The target was a response regulator from Pedobacter, possibly a single domain of it.

Target sequence: MRKVLIIEDDIDILNVMTTILKDSYHVLPISSPRQWKNDVEEFQPDIAIIDVHLGDEDGINICRELKSNSKTSHIKLVVTSALVIQPERLKEYCDAYLEKPFEIDNFTEIIEDVQLK

Starting nanobody, numbered sequentially rather than by an antibody scheme: QVQLVESGGGLVQAGGSLRLSCAASGYIDSIQRMGWYRQAPGKERELVAGIRLRLGETYYADSVKGRFTISRDNAKNTVYLQMNSLKPEDTAVYYCAARDLAFGEKQYWGQGTQVTVSS

A model of the two together, with the target as the first chain:
Amino acid sequence: MRKVLIIEDDIDILNVMTTILKDSYHVLPISSPRQWKNDVEEFQPDIAIIDVHLGDEDGINICRELKSNSKTSHIKLVVTSALVIQPERLKEYCDAYLEKPFEIDNFTEIIEDVQLK
Amino acid sequence: QVQLVESGGGLVQAGGSLRLSCAASGYIDSIQRMGWYRQAPGKERELVAGIRLRLGETYYADSVKGRFTISRDNAKNTVYLQMNSLKPEDTAVYYCAARDLAFGEKQYWGQGTQVTVSS
Repeated sequence: MRKVLIIEDDIDILNVMTTILKDSYHVLPISSPRQWKNDVEEFQPDIAIIDVHLGDEDGINICRELKSNSKTSHIKLVVTSALVIQPERLKEYCDAYLEKPFEIDNFTEIIEDVQLK
Repeated sequence: QVQLVESGGGLVQAGGSLRLSCAASGYIDSIQRMGWYRQAPGKERELVAGIRLRLGETYYADSVKGRFTISRDNAKNTVYLQMNSLKPEDTAVYYCAARDLAFGEKQYWGQGTQVTVSS
């Protein structure tokens, strides 16, 4: 099974995403990005779902760091946000962008699609 | 940013067959679905058939199930609609469509190709 890391500080949303994916993936849900580098190193995810708004950390910065490091650049990145963002600007940093709230079917389709890229 | 070019339309007798092609170019990596819609004069554009590109899942309108088959050639970024047992009510302009779910839910359209089925 593919491994999915979820970084989302809203516990309700984090639990919903985990519940949707847990039957098909090995999921590591984290609600705080403070140790995200260690979490990535220990878990070795294939896919990371990263919220833009993470309190002390900017989710876009996490994506940028993951893409720029040869040890992590293979990780497929899905960015989520409650704010309207210009998605064309994100194509350099992630493989998909999902605006919250999202349809469950669209969420699962995107996750299935990015793992096949 | 995605361009779609249809071909294969024309005039055919009822019971006949046609094969439509849609070649996609541009930023194709962001596309999850491709498919065909049709629009008869004075009617709304309606889904005919679609395919989830990486997953291979196909889906059809009830009115065409068993008669139409959607397929793709990944090497050419081309989607096909094989239309068999054509009926006069299949007469319409057929539009290729591509859907980007990953970056803002964008739908791209081709210019359309006319299919006319004579009785």

Nothing was measured at the bench: all structures and effects on binding were computed.

The L55→V variant was predicted to bind about as tightly as the starting design, which remained the template (the best design so far, from which each variant was made). In CDR2, L55 rested against target E112 and L116, whereas the shorter valine only grazed them. Close packing there seemed to contribute little.

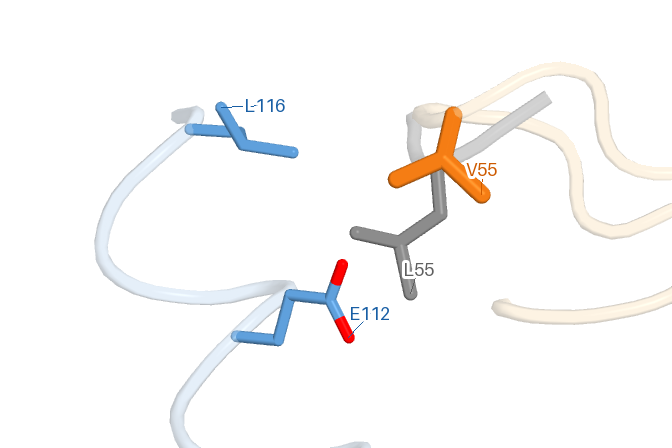
L55→V beside target E112 and L116, with the old side chain in gray, the new one in orange and target residues in blue. Each close-up shows one of several predicted models, with close polar atoms joined by dashes; the description keeps to bonds found in a majority of the models.

Predicted binding was severely impaired in the Q32→H variant. Q32, in CDR1, had lain against target I110 and D113, but with histidine the binder could not be placed reliably. A rigid ring may have fitted poorly so near the target's helix, and the change was dropped.

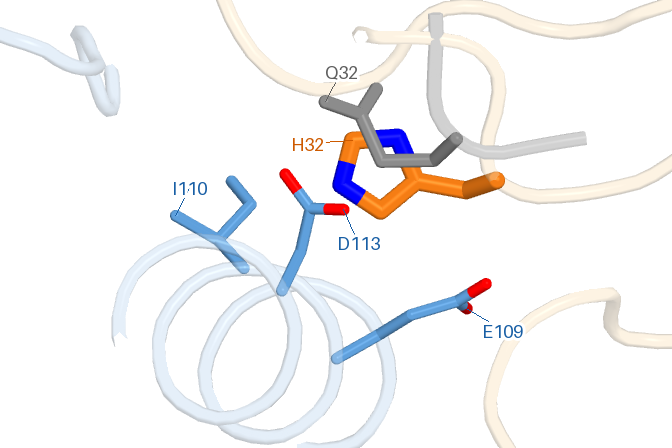
Q32→H with target E109, I110 and D113.

Carrying R52→Y + R54→Y + F103→L, the binder had a far weaker modelled interaction than the template. The CDR2 arginines had formed salt bridges, R52 with target E109 and E112 and R54 with target D113, while F103 in CDR3 had covered a patch including target P87, L90 and A96. The variant gave no dependable binding geometry and was discarded, with the loss not traceable to any one change.

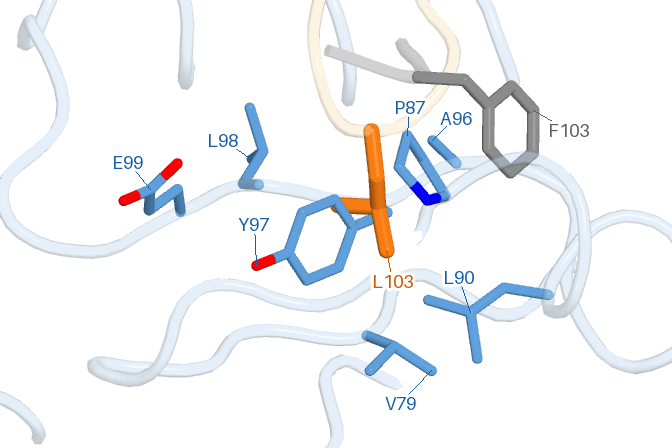
F103→L, laid onto the earlier design's pose, among target residues including P87, L90, A96 and Y97.

The L53→V variant was predicted to bind more tightly than the template and replaced it. Neither leucine nor valine at this CDR2 position made lasting contact with the target, so the contacts did not explain the gain.

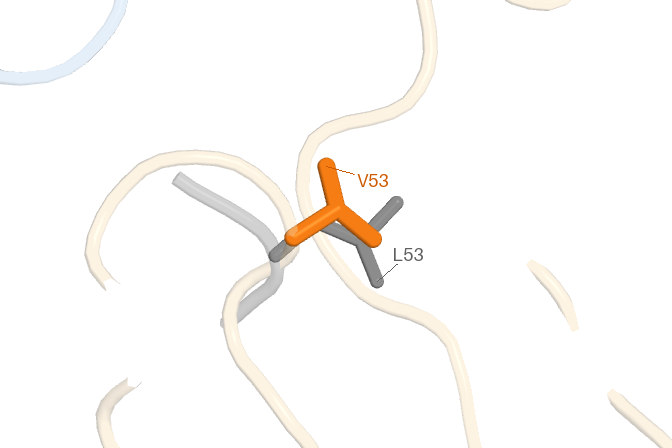
L53→V, with no target residue near enough to draw.

Computed binding improved greatly with Q32→S + R54→W + A102→H. In CDR3, H102 kept alanine's contact with target A96 and its backbone hydrogen bond to target Y97, and added hydrogen bonds to target D113 and K117. W54 lay against target D113, L116 and K117 as arginine had, losing the salt bridge to D113 but also removing a positive charge beside K117. S32 gave up glutamine's packing and its hydrogen bond to target D113, and only brushed the surface.

Elsewhere, binder R52 gained a salt bridge to target D113 and binder R99 a hydrogen bond to target N106, while binder D29 lost its backbone hydrogen bond to target K117. This variant alone could not apportion the credit, and all three changes entered the template.

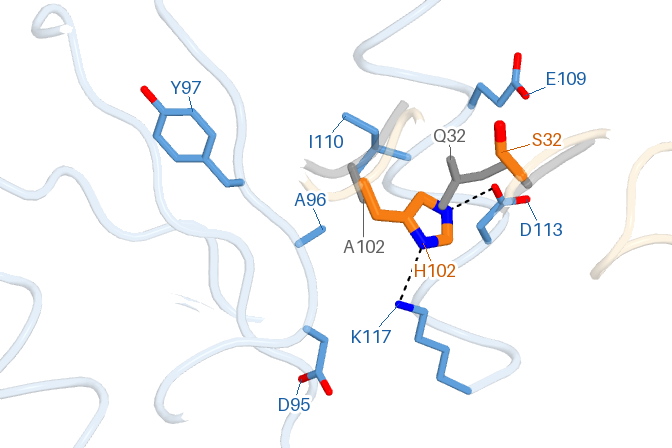
A102→H and Q32→S, with target residues including A96, Y97, E109, D113 and K117.

With S30→G, the modelled interaction was stronger than the template's, and the change was kept. Neither residue held a steady contact with the target, but neighbouring binder D29 regained its backbone hydrogen bond to target K117. Glycine's backbone freedom may have let CDR1 settle more favorably.

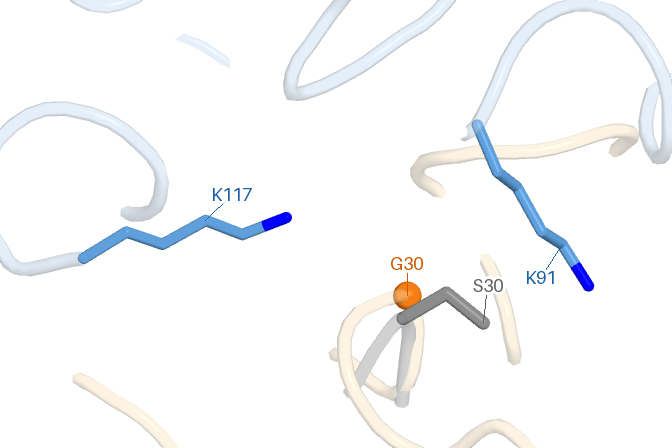
S30→G with target K91 and K117.

The D29→A + R33→K + L55→D variant was predicted to bind far less tightly than the template and was set aside. Binder D29 had bonded to target K117, R33 had formed a salt bridge with target E109, and L55 had leaned on target E112 and L116. No trustworthy pose emerged. Lysine may have replaced arginine poorly, or the new aspartate may have been repelled by target E112, but the effects could not be separated.

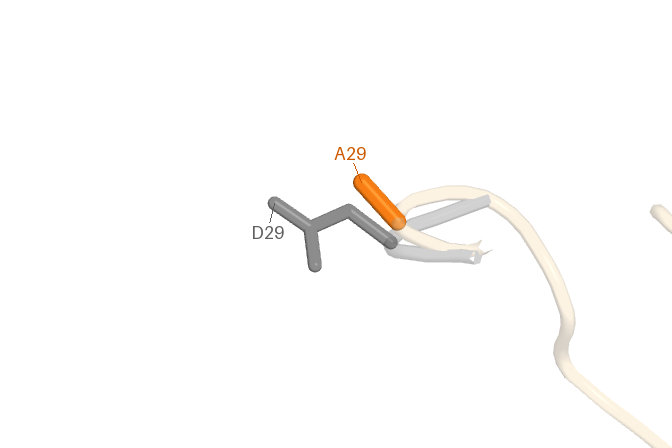
D29→A, laid onto the earlier design's pose, with no target residue in drawing range.

Predicted binding was essentially unchanged when L55→V was tried on the newer template. Valine kept contact with target L116 but not E112, and binder F103 lost touch with target L90. The smaller hydrophobic side chain again appeared adequate without being an advantage, and leucine stayed.

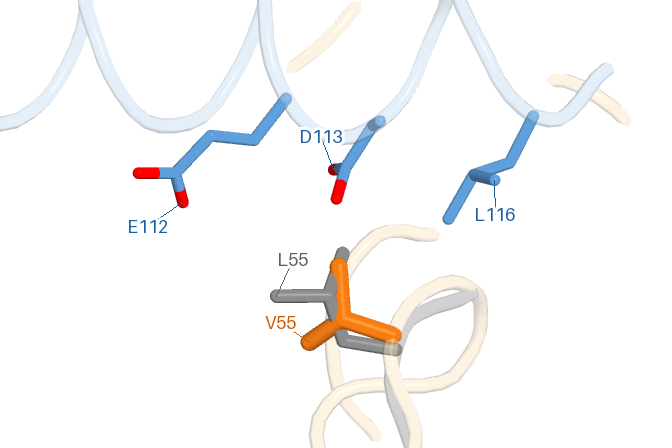
L55→V with target E112, D113 and L116.

Carrying Y27→I + D29→G + F103→Y, the binder had a much weaker computed interaction than the template, which was retained. Y27 in CDR1 had rested on target K91, D29 had bonded to target K117, and F103 had nestled against target L90, K91 and C94 through A96. Burying a tyrosine hydroxyl in that patch might have been costly, but the variant's placement was uncertain and either CDR1 change could also have been responsible.

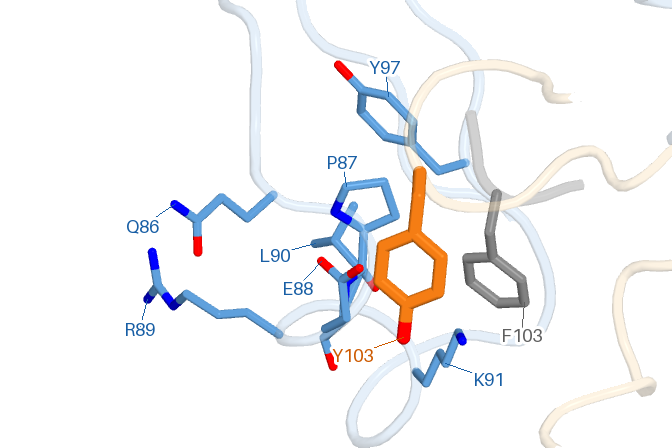
F103→Y, laid onto the earlier design's pose, near target residues including P87, L90, K91 and Y97.

The L101→S variant was expected to bind far less tightly than the template and was not kept. In CDR3, L101 had packed against target N106, E109 and I110. Serine only skimmed target Y97, N106 and I110, and binder R99 lost its hydrogen bond to target N106. A small polar side chain probably could not supply the hydrophobic cover that leucine gave this helix face.

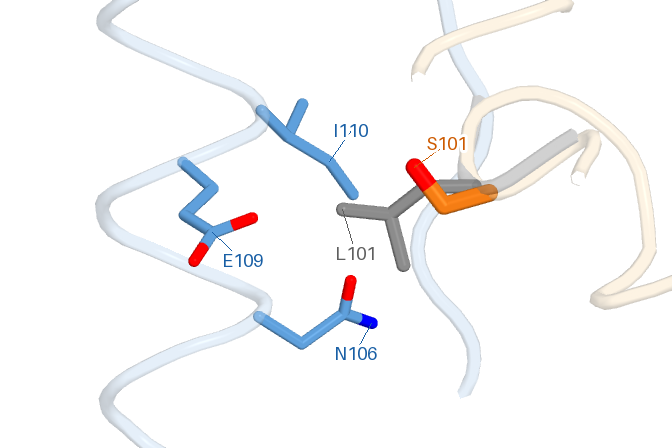
L101→S with target N106, E109 and I110.

In terms of modelled binding, the Q107→E variant was about level with the template. This CDR3 position had no persistent target contact with either residue, which suggested that the added charge had little to act on. Glutamine was retained.

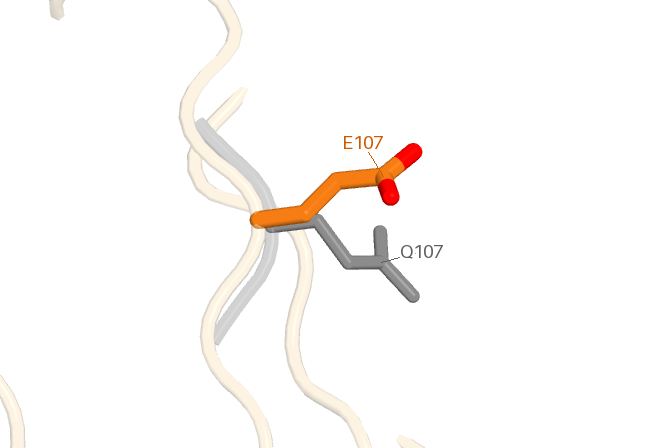
Q107→E, with no target residue close enough to show.

With R52→Y alone, the predicted interaction was far weaker than the template's. R52 had formed salt bridges with target E109, E112 and D113, and the tyrosine variant could not be positioned with confidence. A neutral ring presumably could not stand in for a positive charge facing this acidic cluster, and arginine stayed.

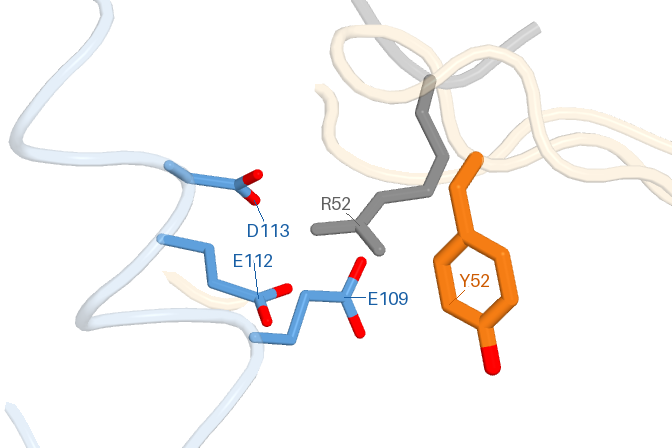
R52→Y with target E109, E112 and D113.

The G104→I variant was computed to bind much less tightly than the template and was dropped. G104, in CDR3, had lightly touched target P87, whereas isoleucine sat against target N106, E109 and I110 in a shifted pose. Binder D29 swapped its backbone bond to target K117 for a salt bridge, and S32 gained a hydrogen bond to target D113, but R52 and L55 lost their packing on target E109 and E112, respectively. The original arrangement may have had no room for a branched side chain here.

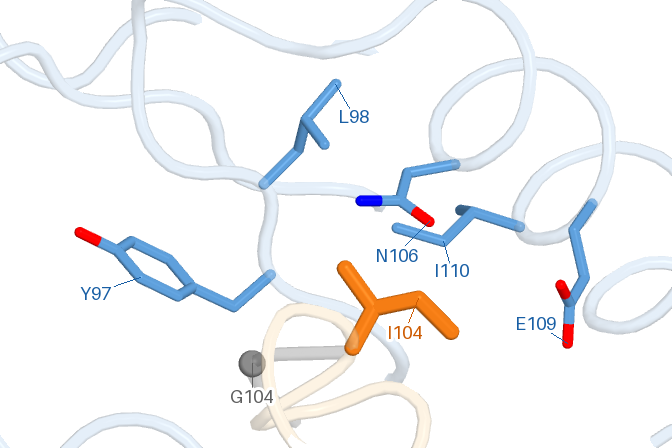
G104→I, with the old binder laid onto the new pose, near target Y97, L98, N106, E109 and I110.

Predicted binding improved in the D100→E variant, which became the template. Neither acid at this CDR3 position engaged the target steadily, but target E109 gained a hydrogen bond from binder S32 and a salt bridge from binder R99. The longer side chain may have acted indirectly, by helping to orient those residues.

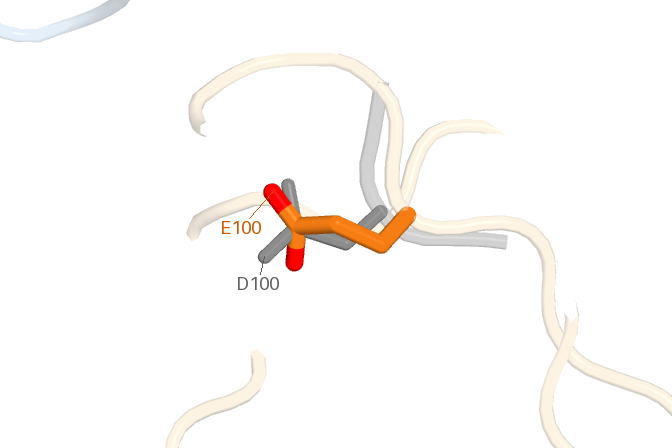
D100→E, with no target residue near enough to appear.

Carrying D29→Q, the binder had a weaker modelled interaction than the template, so aspartate stayed. Both residues made the backbone hydrogen bond to target K117, leaving the loss unexplained by contacts. Removing a negative charge from the vicinity of that lysine was one possible cause.

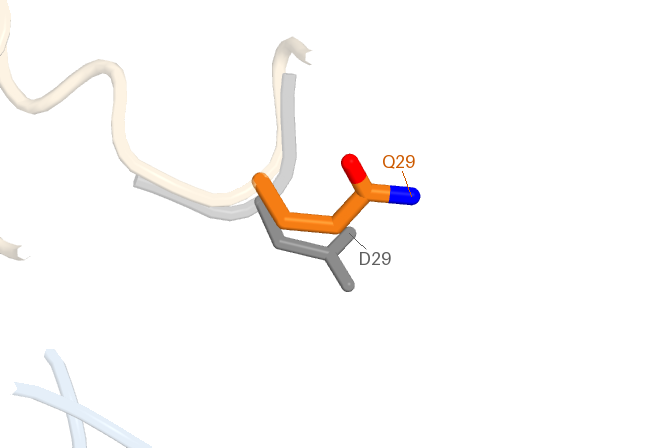
D29→Q, with no target residue within drawing distance.

The H102→A variant was predicted to bind far less tightly than the template. Alanine preserved the contact with target A96 and the backbone bond to target Y97, but lost the packing and hydrogen bonds with target D113 and K117. Renewed contact between binder F103 and target Y97 did not compensate. Histidine was kept, and this reversal suggested that it had supplied an important part of the earlier combined gain.

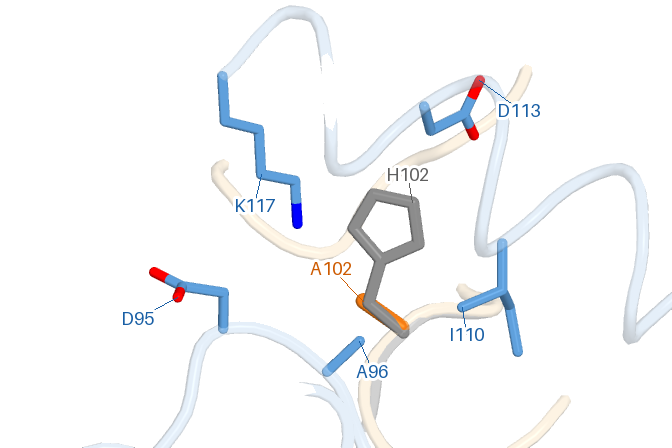
H102→A with target D95, A96, I110, D113 and K117.

Computed binding was about the same with Y27→Q. Tyrosine had lain against target K91, and glutamine hydrogen-bonded to it instead. The two ways of engaging the lysine seemed roughly equivalent, and the template kept tyrosine.

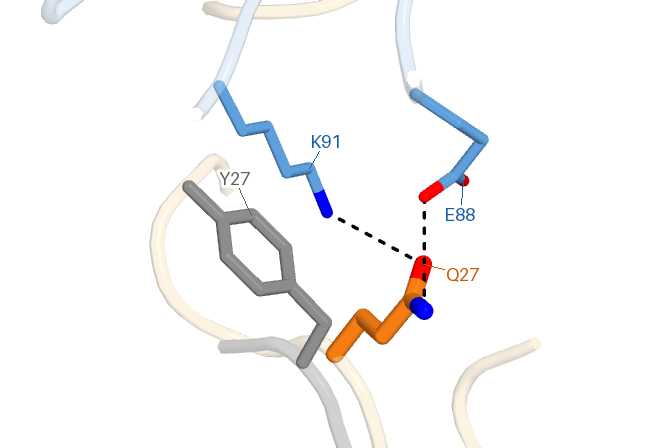
Y27→Q with target E88 and K91.

The best design overall carried S30→G + Q32→S + L53→V + R54→W + D100→E + A102→H and was predicted to bind far better than the starting nanobody, through a confidently modelled interface.

Final sequence: QVQLVESGGGLVQAGGSLRLSCAASGYIDGISRMGWYRQAPGKERELVAGIRVWLGETYYADSVKGRFTISRDNAKNTVYLQMNSLKPEDTAVYYCAARELHFGEKQYWGQGTQVTVSS

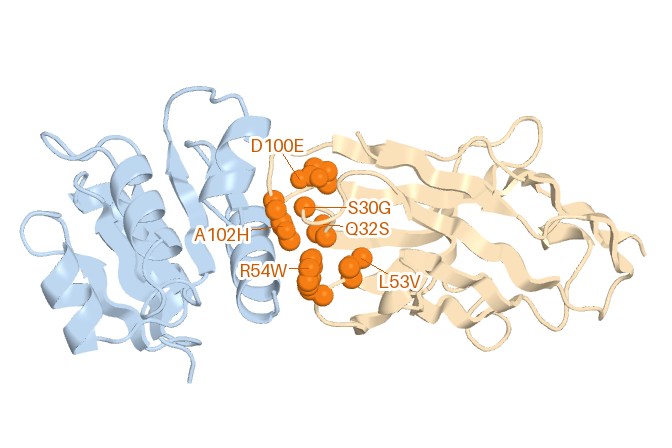
The final complex, with the target in pale blue, the binder in pale orange and side chains that differ from the start as orange spheres.

The predictions favored a binder that met the target's acidic helix with positive charge and hydrophobic packing. The clearest needs were arginine at binder position 52, facing target E109, E112 and D113; leucine at 101, against target I110; and histidine at 102, pairing its backbone with target Y97 while reaching target D113 and K117. Binder R33 and R99 added salt bridges, W54 and F103 supplied aromatic packing, and S32 made a hydrogen bond, although no variant isolated their individual worth.

Indirect support came from binder G30, V53 and E100, and aspartate was preferred to glutamine at 29. Glutamine at 27, valine at 55 and glutamate at 107 were tolerated. The predictions argued most strongly against histidine at 32, tyrosine at 52, serine at 101, alanine at 102 and a bulky isoleucine in place of G104.